# Designing an antibody against a DUF982 protein

A glutamate near the end of a helix marks this site on a DUF982 domain-containing protein from the Brucella/Ochrobactrum group. Beside it lie leucines, a valine and a loop histidine. The binder is an antibody Fv. All structures and outcomes here are computed, and none has been checked by experiment.

Target: MPFFNEASRIYIPAEVDFLRSCFTNAAVLLEESDHNYSGSELASCILMLYEHGLRERSRLTELAARLAHQRYTIRHDLRAMQTNSDIPEGTNNPVVG

Starting design: VH: EVQLQQSGAELVKAGASVKLSCPASGLTSTADISHWVKQRPEQGLEWIGRIVALFGSTKFDPKFQGKATITADTSSNTAYLQLSSLTSEDTAVYYCARRVGYNEFYWGQGTTLTVSS VL: DIQMTQSSSSFSVSLGDRVTITCKATEDIDDELAWYQQKPGSAPRLLISGASTLETGVPSRFSGSGSGKDYTLSITSLQTEDVATYYCQQYYGGSLTFGGGTKLEIK

Modelled complex:
Amino acid sequence: MPFFNEASRIYIPAEVDFLRSCFTNAAVLLEESDHNYSGSELASCILMLYEHGLRERSRLTELAARLAHQRYTIRHDLRAMQTNSDIPEGTNNPVVG
Amino acid sequence: EVQLQQSGAELVKAGASVKLSCPASGLTSTADISHWVKQRPEQGLEWIGRIVALFGSTKFDPKFQGKATITADTSSNTAYLQLSSLTSEDTAVYYCARRVGYNEFYWGQGTTLTVSS
Amino acid sequence: DIQMTQSSSSFSVSLGDRVTITCKATEDIDDELAWYQQKPGSAPRLLISGASTLETGVPSRFSGSGSGKDYTLSITSLQTEDVATYYCQQYYGGSLTFGGGTKLEIK
């Protein structure tokens, strides 16, 4: 997992193995369900959840998978709206013209 | 230890429907992929379909489109297979198989379904 | 849909034989292939995953090899408890499609 190579400088090997396991498990769920995601976003979601104290493998995996897909979807919706110069109400993101 | 304790044998009349269950114990995660597999007497293994419970996403072999419905209850870590409009061709053992992570696969003991006329 | 073909439905074998079972996929499955042993009345038992990774508790006389579309299960020095039906199964395309099975029978 290229996204956790630098984690070995911060975390012990067991923690790196745990993070990689969560990434692999989440990626399988996303790919087998045809849910789009960015690998870098998935890795970031895992690290953020881990740093907020989440240590249970299944819960971390589930939340990271959901978050990564949501972020992918939101980012692609915002790009589509920027090409049309309109931003729909109901997003927390600033309007980008 | 992961155990898939499938529901007990069923004897059901032709034309009816049946719902088979596959609760899991010993899994630390509801984030798995539940597959259902059919095996008629002295025949090979036929994949029916699967559900990714986290997203409610299903996929089926074309032969089972319209015959099978697969659902999951993530709170009870249970997958279900419903078969409709039963005929003698549905008489078989039905296995659930759960993929956990990359290459961990767990199998239930099978549920024998007998369809009577 | 990925189809899996096992070329032989049965082999007549003797104790101590080396047995080779082949499996072909209709497309490259990137080593996402499993081998199962099944005895009558029992659920399939996973022997090998990832084309060549032996599962815990499986005797070392079992081995898997191959890549791309072509995969092989080998049993060296066949034992009586190895008499069973063997299935290959792919898990690359989000489905679990199986080969037709190969039954080992004692001569």

Numbering is sequential along each chain. Binder residues carry VH or VL, and unprefixed residues belong to the target.

Initially, the glutamate, E32, forms a salt bridge with VH R99 and a backbone hydrogen bond with VH R50. CDR-H2 covers L29, L30, S33 and H35, while CDR-H1 reaches E62. Each variant is compared with the incumbent, the best design so far.

## VH V52->K

Problem: What does lysine do at this CDR-H2 position?

Solution: The variant ranks far lower, with no dependable pose. Valine packs against L29, E32 and S33. Despite the nearby acid, a long, charged side chain probably fits this snug spot badly.

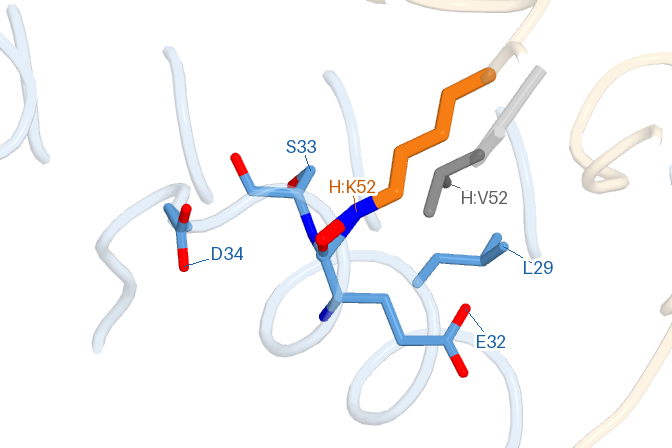
VH V52->K near L29, E32, S33 and D34, with the old side chain gray, the new one orange and target residues blue. Dashes in these pictures mark polar contacts in a single prediction; the description keeps to bonds found in a majority of the models.

## VH L54->M

Problem: How does methionine compare with leucine in CDR-H2?

Solution: It gives a better predicted binder and becomes the incumbent. Leucine rests on E62 and R66. Methionine, perhaps through its flexibility, also reaches L29 and A65, and its backbone hydrogen-bonds to R66. VH F55 loses A65, but VH T28 gains a hydrogen bond to E56, and VH S29 bonds to S58.

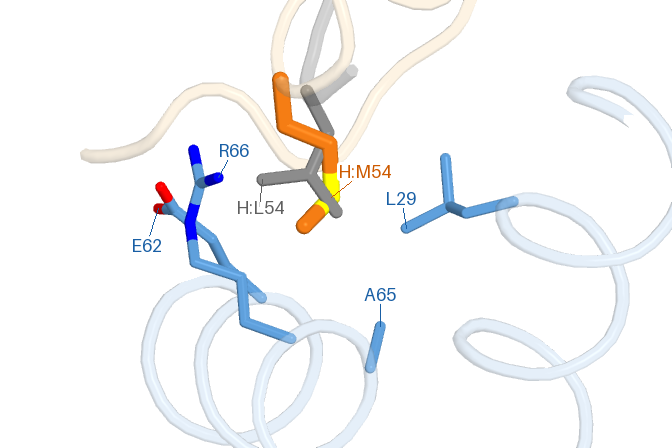
VH L54->M with L29, E62, A65 and R66.

## VH G101->P + VH Y102->Q

Problem: What follows from changing these CDR-H3 neighbors?

Solution: The design ranks far lower and cannot be placed reliably. The glycine only brushes N25, whereas the tyrosine lies against T24 and V28 and bonds to N25 through a backbone hydrogen bond. Losing the ring or stiffening the loop could each be responsible.

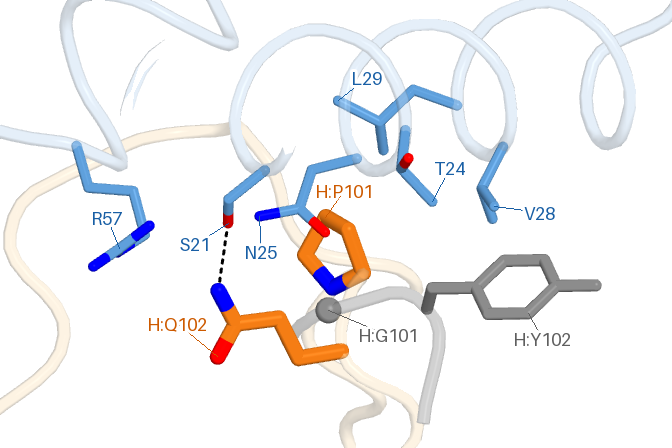
VH G101->P + VH Y102->Q near T24, N25 and V28.

## VH T28->S + VH R99->L

Problem: How do serine in CDR-H1 and leucine in CDR-H3 fare?

Solution: This is a much poorer predicted binder, without a trustworthy pose. The threonine hydrogen-bonds to E56 and S58, and the arginine packs on V28 and pairs with E32. Serine keeps a hydroxyl, so the missing charge is the likelier culprit, though neither mutation is isolated.

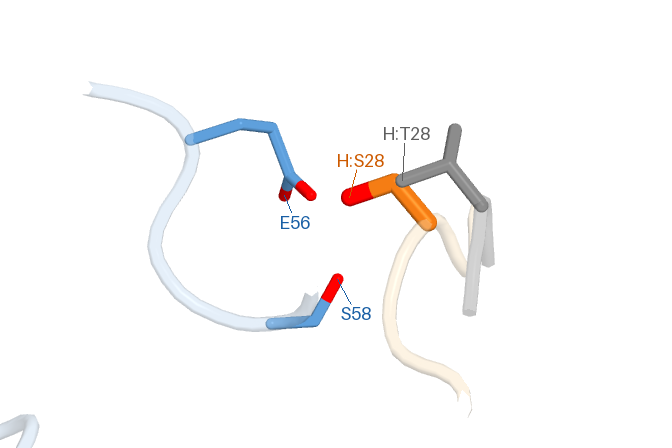
VH T28->S near E56 and S58, with the variant laid onto the earlier pose.

## VH T30->R + VH G101->L

Problem: What happens with larger residues in CDR-H1 and CDR-H3?

Solution: The variant ranks far lower, and its placement is uncertain. Arginine replaces a threonine hydrogen-bonded to E62, and leucine replaces the glycine beside N25. Either may crowd the interface, however attractive an arginine–glutamate pair looks.

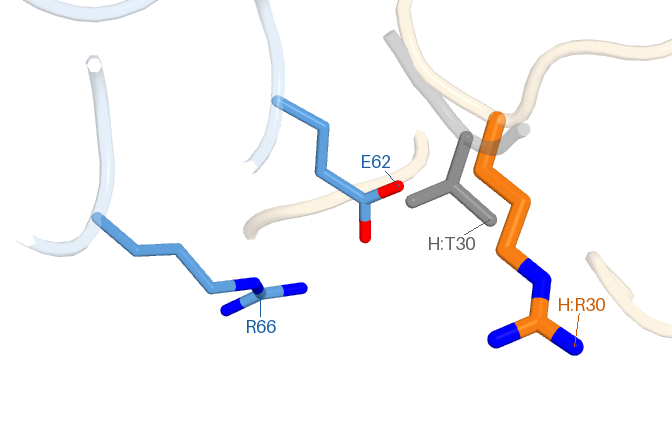
VH T30->R near E62 and R66.

## VH T30->W

Problem: What does tryptophan alone do here in CDR-H1?

Solution: It makes a poorer predicted binder. Tryptophan packs on E62 and keeps a hydrogen bond to it, but the backbone bond disappears. So do the bonds from VH T28 to E56 and VH S29 to S58, suggesting that the bulky ring disturbs the loop.

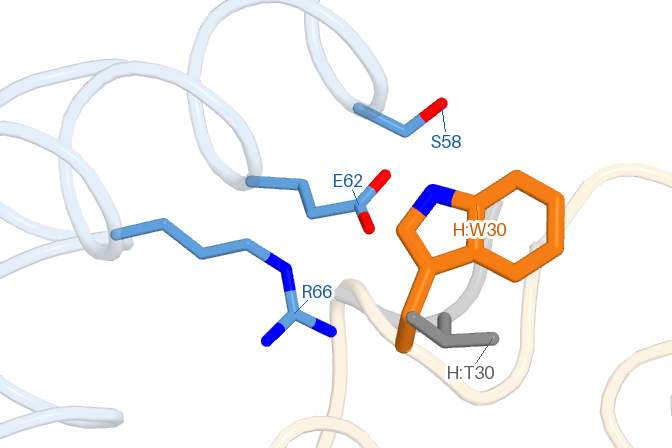
VH T30->W with S58, E62 and R66.

## VH T28->I + VH S29->P + VH S57->R + VL G94->N

Problem: How does this set across CDR-H1, CDR-H2 and CDR-L3 compare?

Solution: It ranks far lower, yielding no credible pose. The CDR-H1 mutations remove hydroxyls that bond to E56 and S58. Arginine replaces a small serine against S33, and asparagine replaces a glycine grazing E32. The blame cannot be divided.

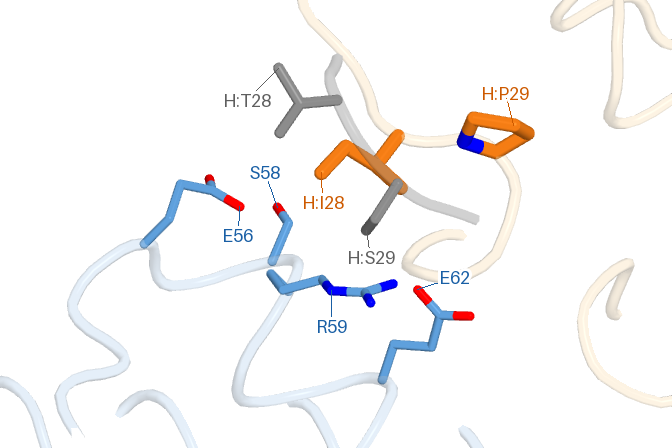
VH T28->I + VH S29->P near E56, S58 and E62.

## VH A31->I + VH R50->K

Problem: What do isoleucine in CDR-H1 and lysine in CDR-H2 do together?

Solution: They produce a better predicted binder, the new incumbent. The pose shifts: alanine lay against S58, T61 and E62, but isoleucine meets N25 and V28. Lysine retains arginine's bond to the E32 backbone and adds a salt bridge. VH T30 gains T61 and VH F55 gains L29, while CDR-H1 gives up hydrogen bonds to E56 and S58. Both the nonpolar packing and the charge pair plausibly help.

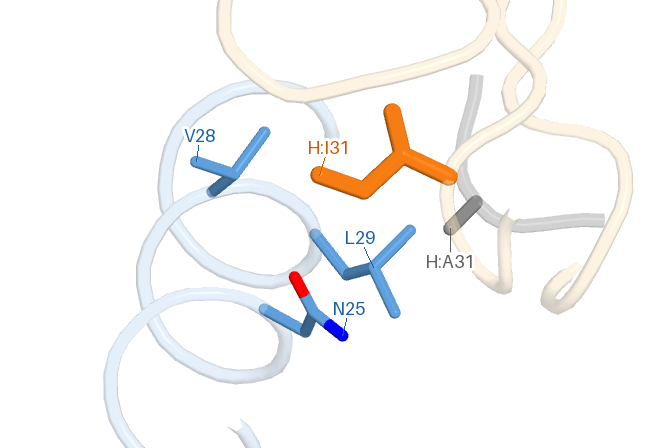
VH A31->I near N25, V28 and L29, with the old binder laid onto the new pose.

## VL G94->R

Problem: What is the effect of arginine in CDR-L3?

Solution: The variant ranks lower. Glycine hardly meets E32, whereas arginine forms a salt bridge with D34. The contacts do not explain the decline, and an extra charge pair evidently guarantees nothing.

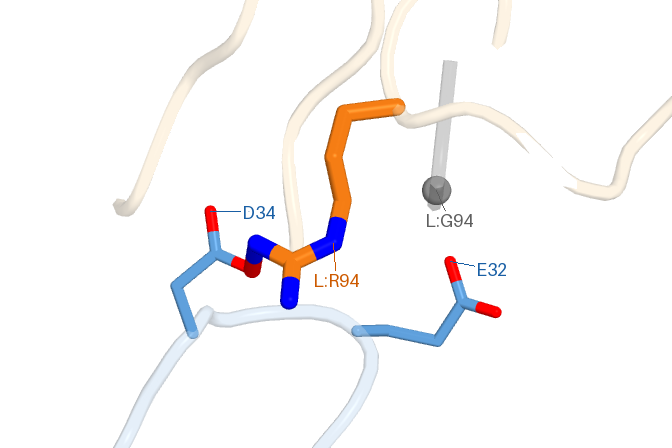
VL G94->R with E32 and D34.

## VH I31->R + VH S57->Y

Problem: How do arginine in CDR-H1 and tyrosine in CDR-H2 fare?

Solution: A much poorer predicted binder results. Arginine abandons isoleucine's packing on N25 and V28 and merely skims L29. Tyrosine still touches S33 but lacks serine's hydrogen bond. The pose moves, with VH I33 gaining L29 and VH T30 losing T61. Either substitution may spoil the fit.

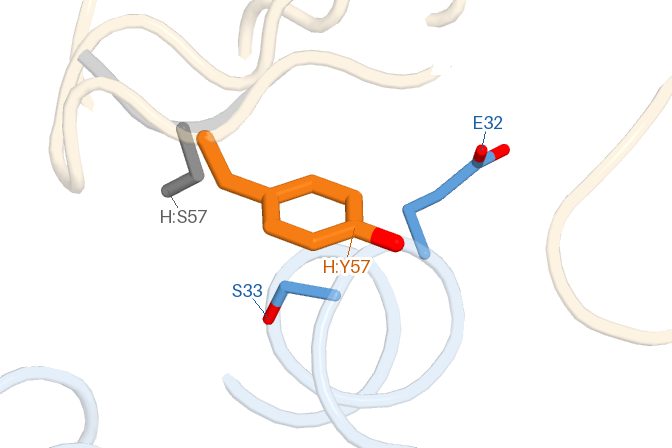
VH S57->Y near E32 and S33, with the old binder laid onto the new pose.

## VH V52->S + VL G94->S

Problem: What do serines in CDR-H2 and CDR-L3 bring?

Solution: The design ranks far lower. VH S52 trades valine's packing on E32 for a hydrogen bond to S33, and VL S94 bonds to D34. In the shifted pose, VH T30 exchanges T61 for the S58 backbone, VH F55 gains H35, and VH S57 loses its packing on S33. As with lysine, losing valine's compact nonpolar surface may be costly, although the VL mutation could contribute.

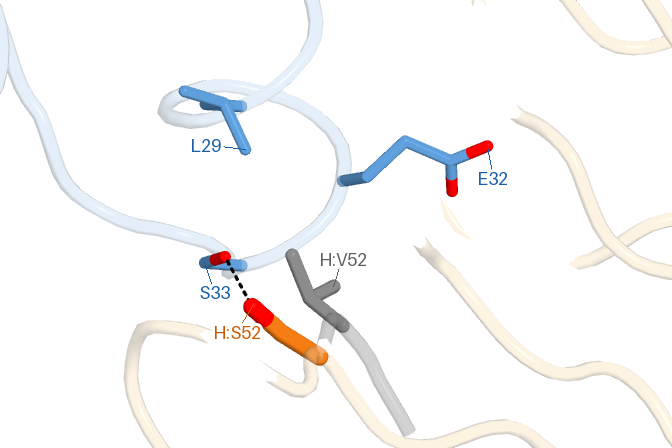
VH V52->S with L29, E32 and S33.

## VH S57->D + VH K59->M

Problem: How does this pair in CDR-H2 compare?

Solution: It is a far poorer predicted binder. Aspartate stays against S33 without serine's hydrogen bond, and methionine loses lysine's faint contact with D34. The pose changes, and VH Y102 leaves T24. Adding an acid and removing a base probably both work against a surface bearing E32 and D34.

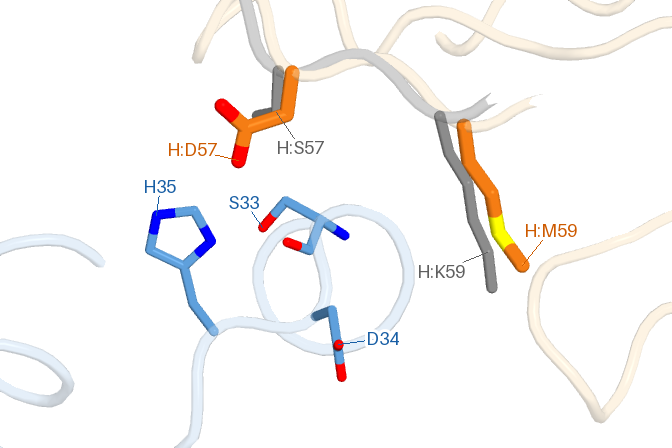
VH S57->D + VH K59->M near S33, D34 and H35.

## VH I31->L + VH K50->R + VH M54->L + VL G94->S

Problem: What comes of these chemically modest swaps?

Solution: The variant ranks far lower, with no reliable pose. They alter the residues packing on N25 and V28, pairing with E32, covering L29 and E62, and grazing E32, respectively. Shape may matter as much as chemical class, but no single cause emerges.

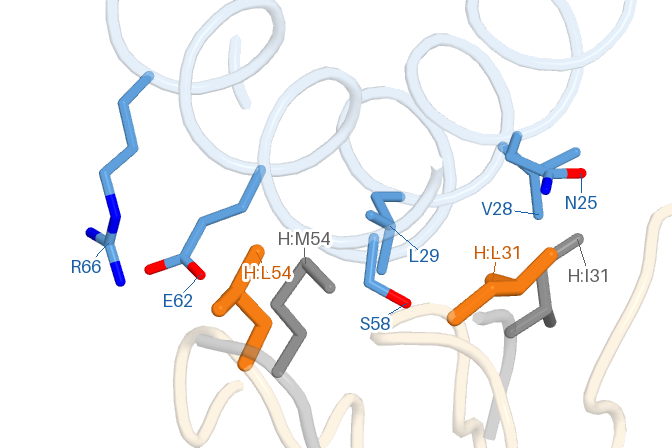
VH I31->L + VH M54->L near N25, V28, L29, E62 and R66.

## VH M54->L

Problem: What does restoring this CDR-H2 leucine do alone?

Solution: It ranks about level, so methionine stays. Leucine loses L29, keeps E62 and gains a backbone hydrogen bond to R66, while VH T30 bonds to S58. Methionine's earlier advantage apparently depends on context, and this reversion alone cannot explain the preceding drop.

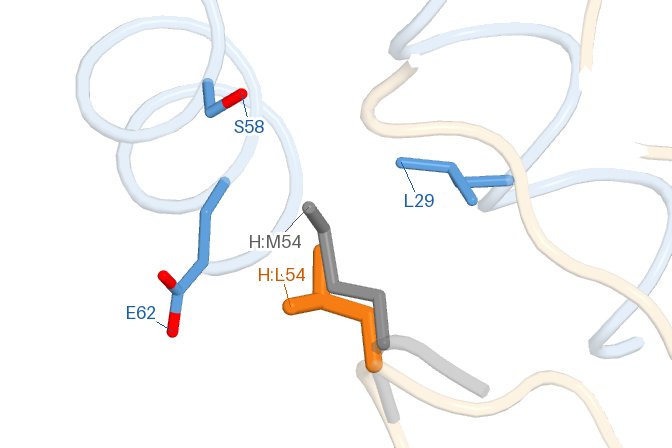
VH M54->L with L29, S58 and E62.

## VL T53->D

Problem: What does an acid do in CDR-L2?

Solution: The ranking is essentially unchanged, and the incumbent stays. Neither residue makes lasting contact with the target, which probably explains the indifference.

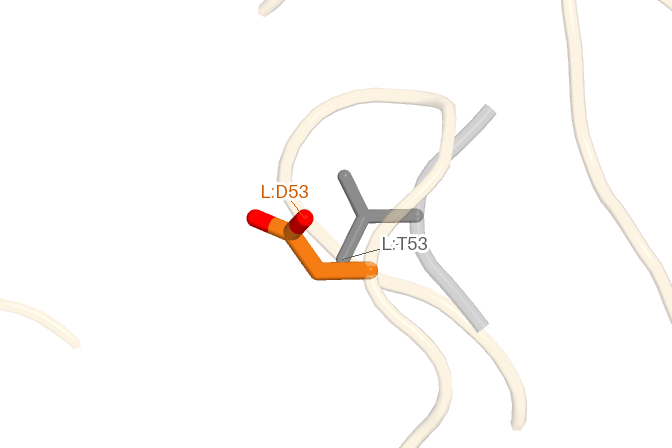
VL T53->D, with no target residue close enough to draw.

## VH S29->L + VH M54->L + VH V100->T + VL G94->R

Problem: How does this combination, spanning all three VH loops and CDR-L3, fare?

Solution: It ranks higher and becomes the incumbent. Only VH L54 among these residues holds steady contact, packing on E62 and R66 and making a backbone hydrogen bond to R66. VH F55 exchanges L29 for H35, and VH T30 loses T61. Alone, VH M54->L is neutral and VL G94->R ranks lower. The gain may therefore come indirectly from the other mutations or from the combination.

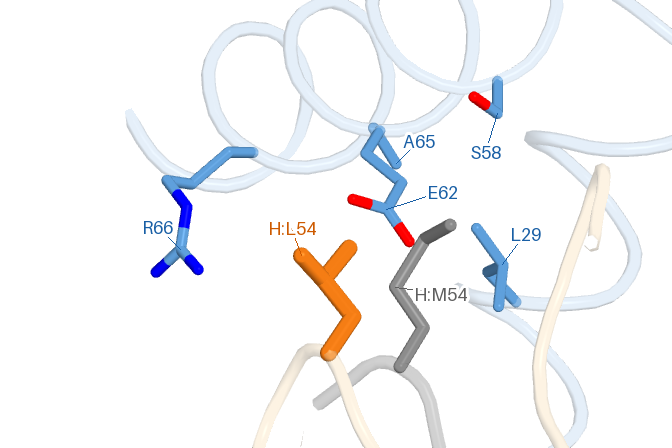
VH M54->L with L29, E62, A65 and R66.

## VH L29->Y

Problem: What does an aromatic ring do at this CDR-H1 position?

Solution: It gives a poorer predicted binder, so leucine remains. Leucine has no persistent target contact, and tyrosine only grazes S58. The contacts offer little explanation, though an effect on loop shape is possible.

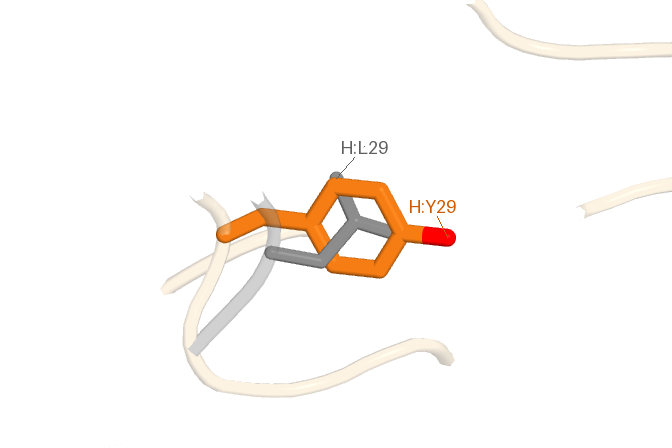
VH L29->Y, with no target residue close enough to draw.

## VL D31->G

Problem: What follows from removing an acid in CDR-L1?

Solution: The variant ranks about the same and is not kept. Neither aspartate nor glycine steadily touches the target, consistent with a position outside the interface.

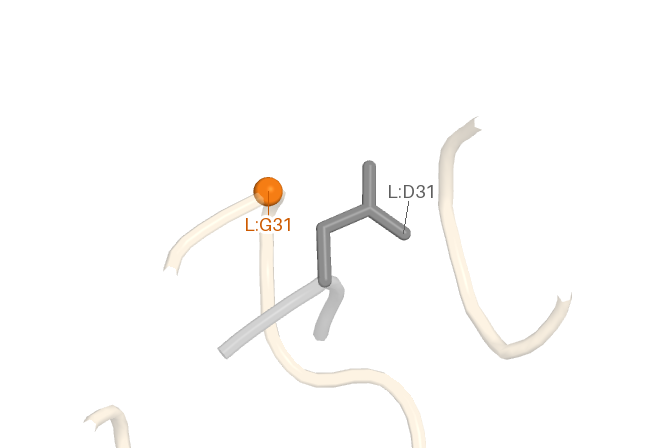
VL D31->G, with no target residue close enough to draw.

## What the target wants

The best design carries VH S29->L + VH A31->I + VH R50->K + VH V100->T + VL G94->R, with VH L54 restored. It is a far better predicted binder than the start, and its interface is modelled with confidence.

Final design: VH: EVQLQQSGAELVKAGASVKLSCPASGLTLTIDISHWVKQRPEQGLEWIGKIVALFGSTKFDPKFQGKATITADTSSNTAYLQLSSLTSEDTAVYYCARRTGYNEFYWGQGTTLTVSS VL: DIQMTQSSSSFSVSLGDRVTITCKATEDIDDELAWYQQKPGSAPRLLISGASTLETGVPSRFSGSGSGKDYTLSITSLQTEDVATYYCQQYYGRSLTFGGGTKLEIK

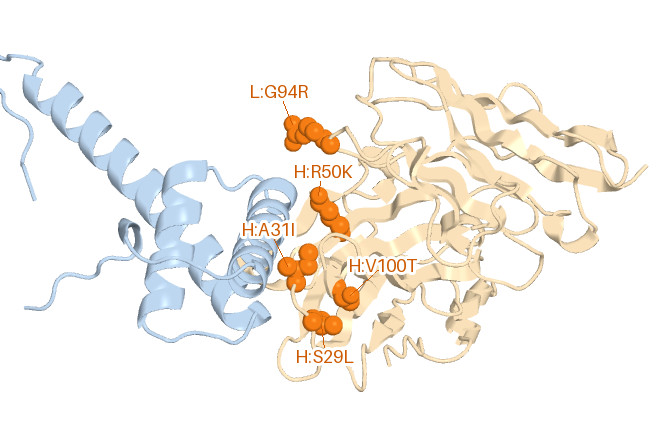
The final complex, with the target pale blue, the binder pale orange and side chains that differ from the start as orange spheres.

The predictions favor an interface carried by VH, especially CDR-H2. At E32, they favor VH K50, which supplies both a salt bridge and a hydrogen bond to the target backbone, with VH I33 and compact VH V52 packed alongside. VH I31 offers a branched nonpolar side chain, finally resting on L29 and T61, although its benefit is never separated from lysine's.

Around this core, leucine or methionine suits VH position 54 against E62. Aromatic VH F55 covers L30, H35 and A65, and small VH S57 fits against S33. In CDR-H3, VH R99 packs on V28 and VH Y102 on T24; both are replaced only in paired mutations, which rank far lower.

The predictions disfavor lysine at VH position 52 and large rings at VH positions 29 and 30. Less certainly, they argue against serine at VH position 52, bulk or charge at VH position 57, and replacing VH G101. New polar contacts to D34 bring no predicted gain in the variants that form them.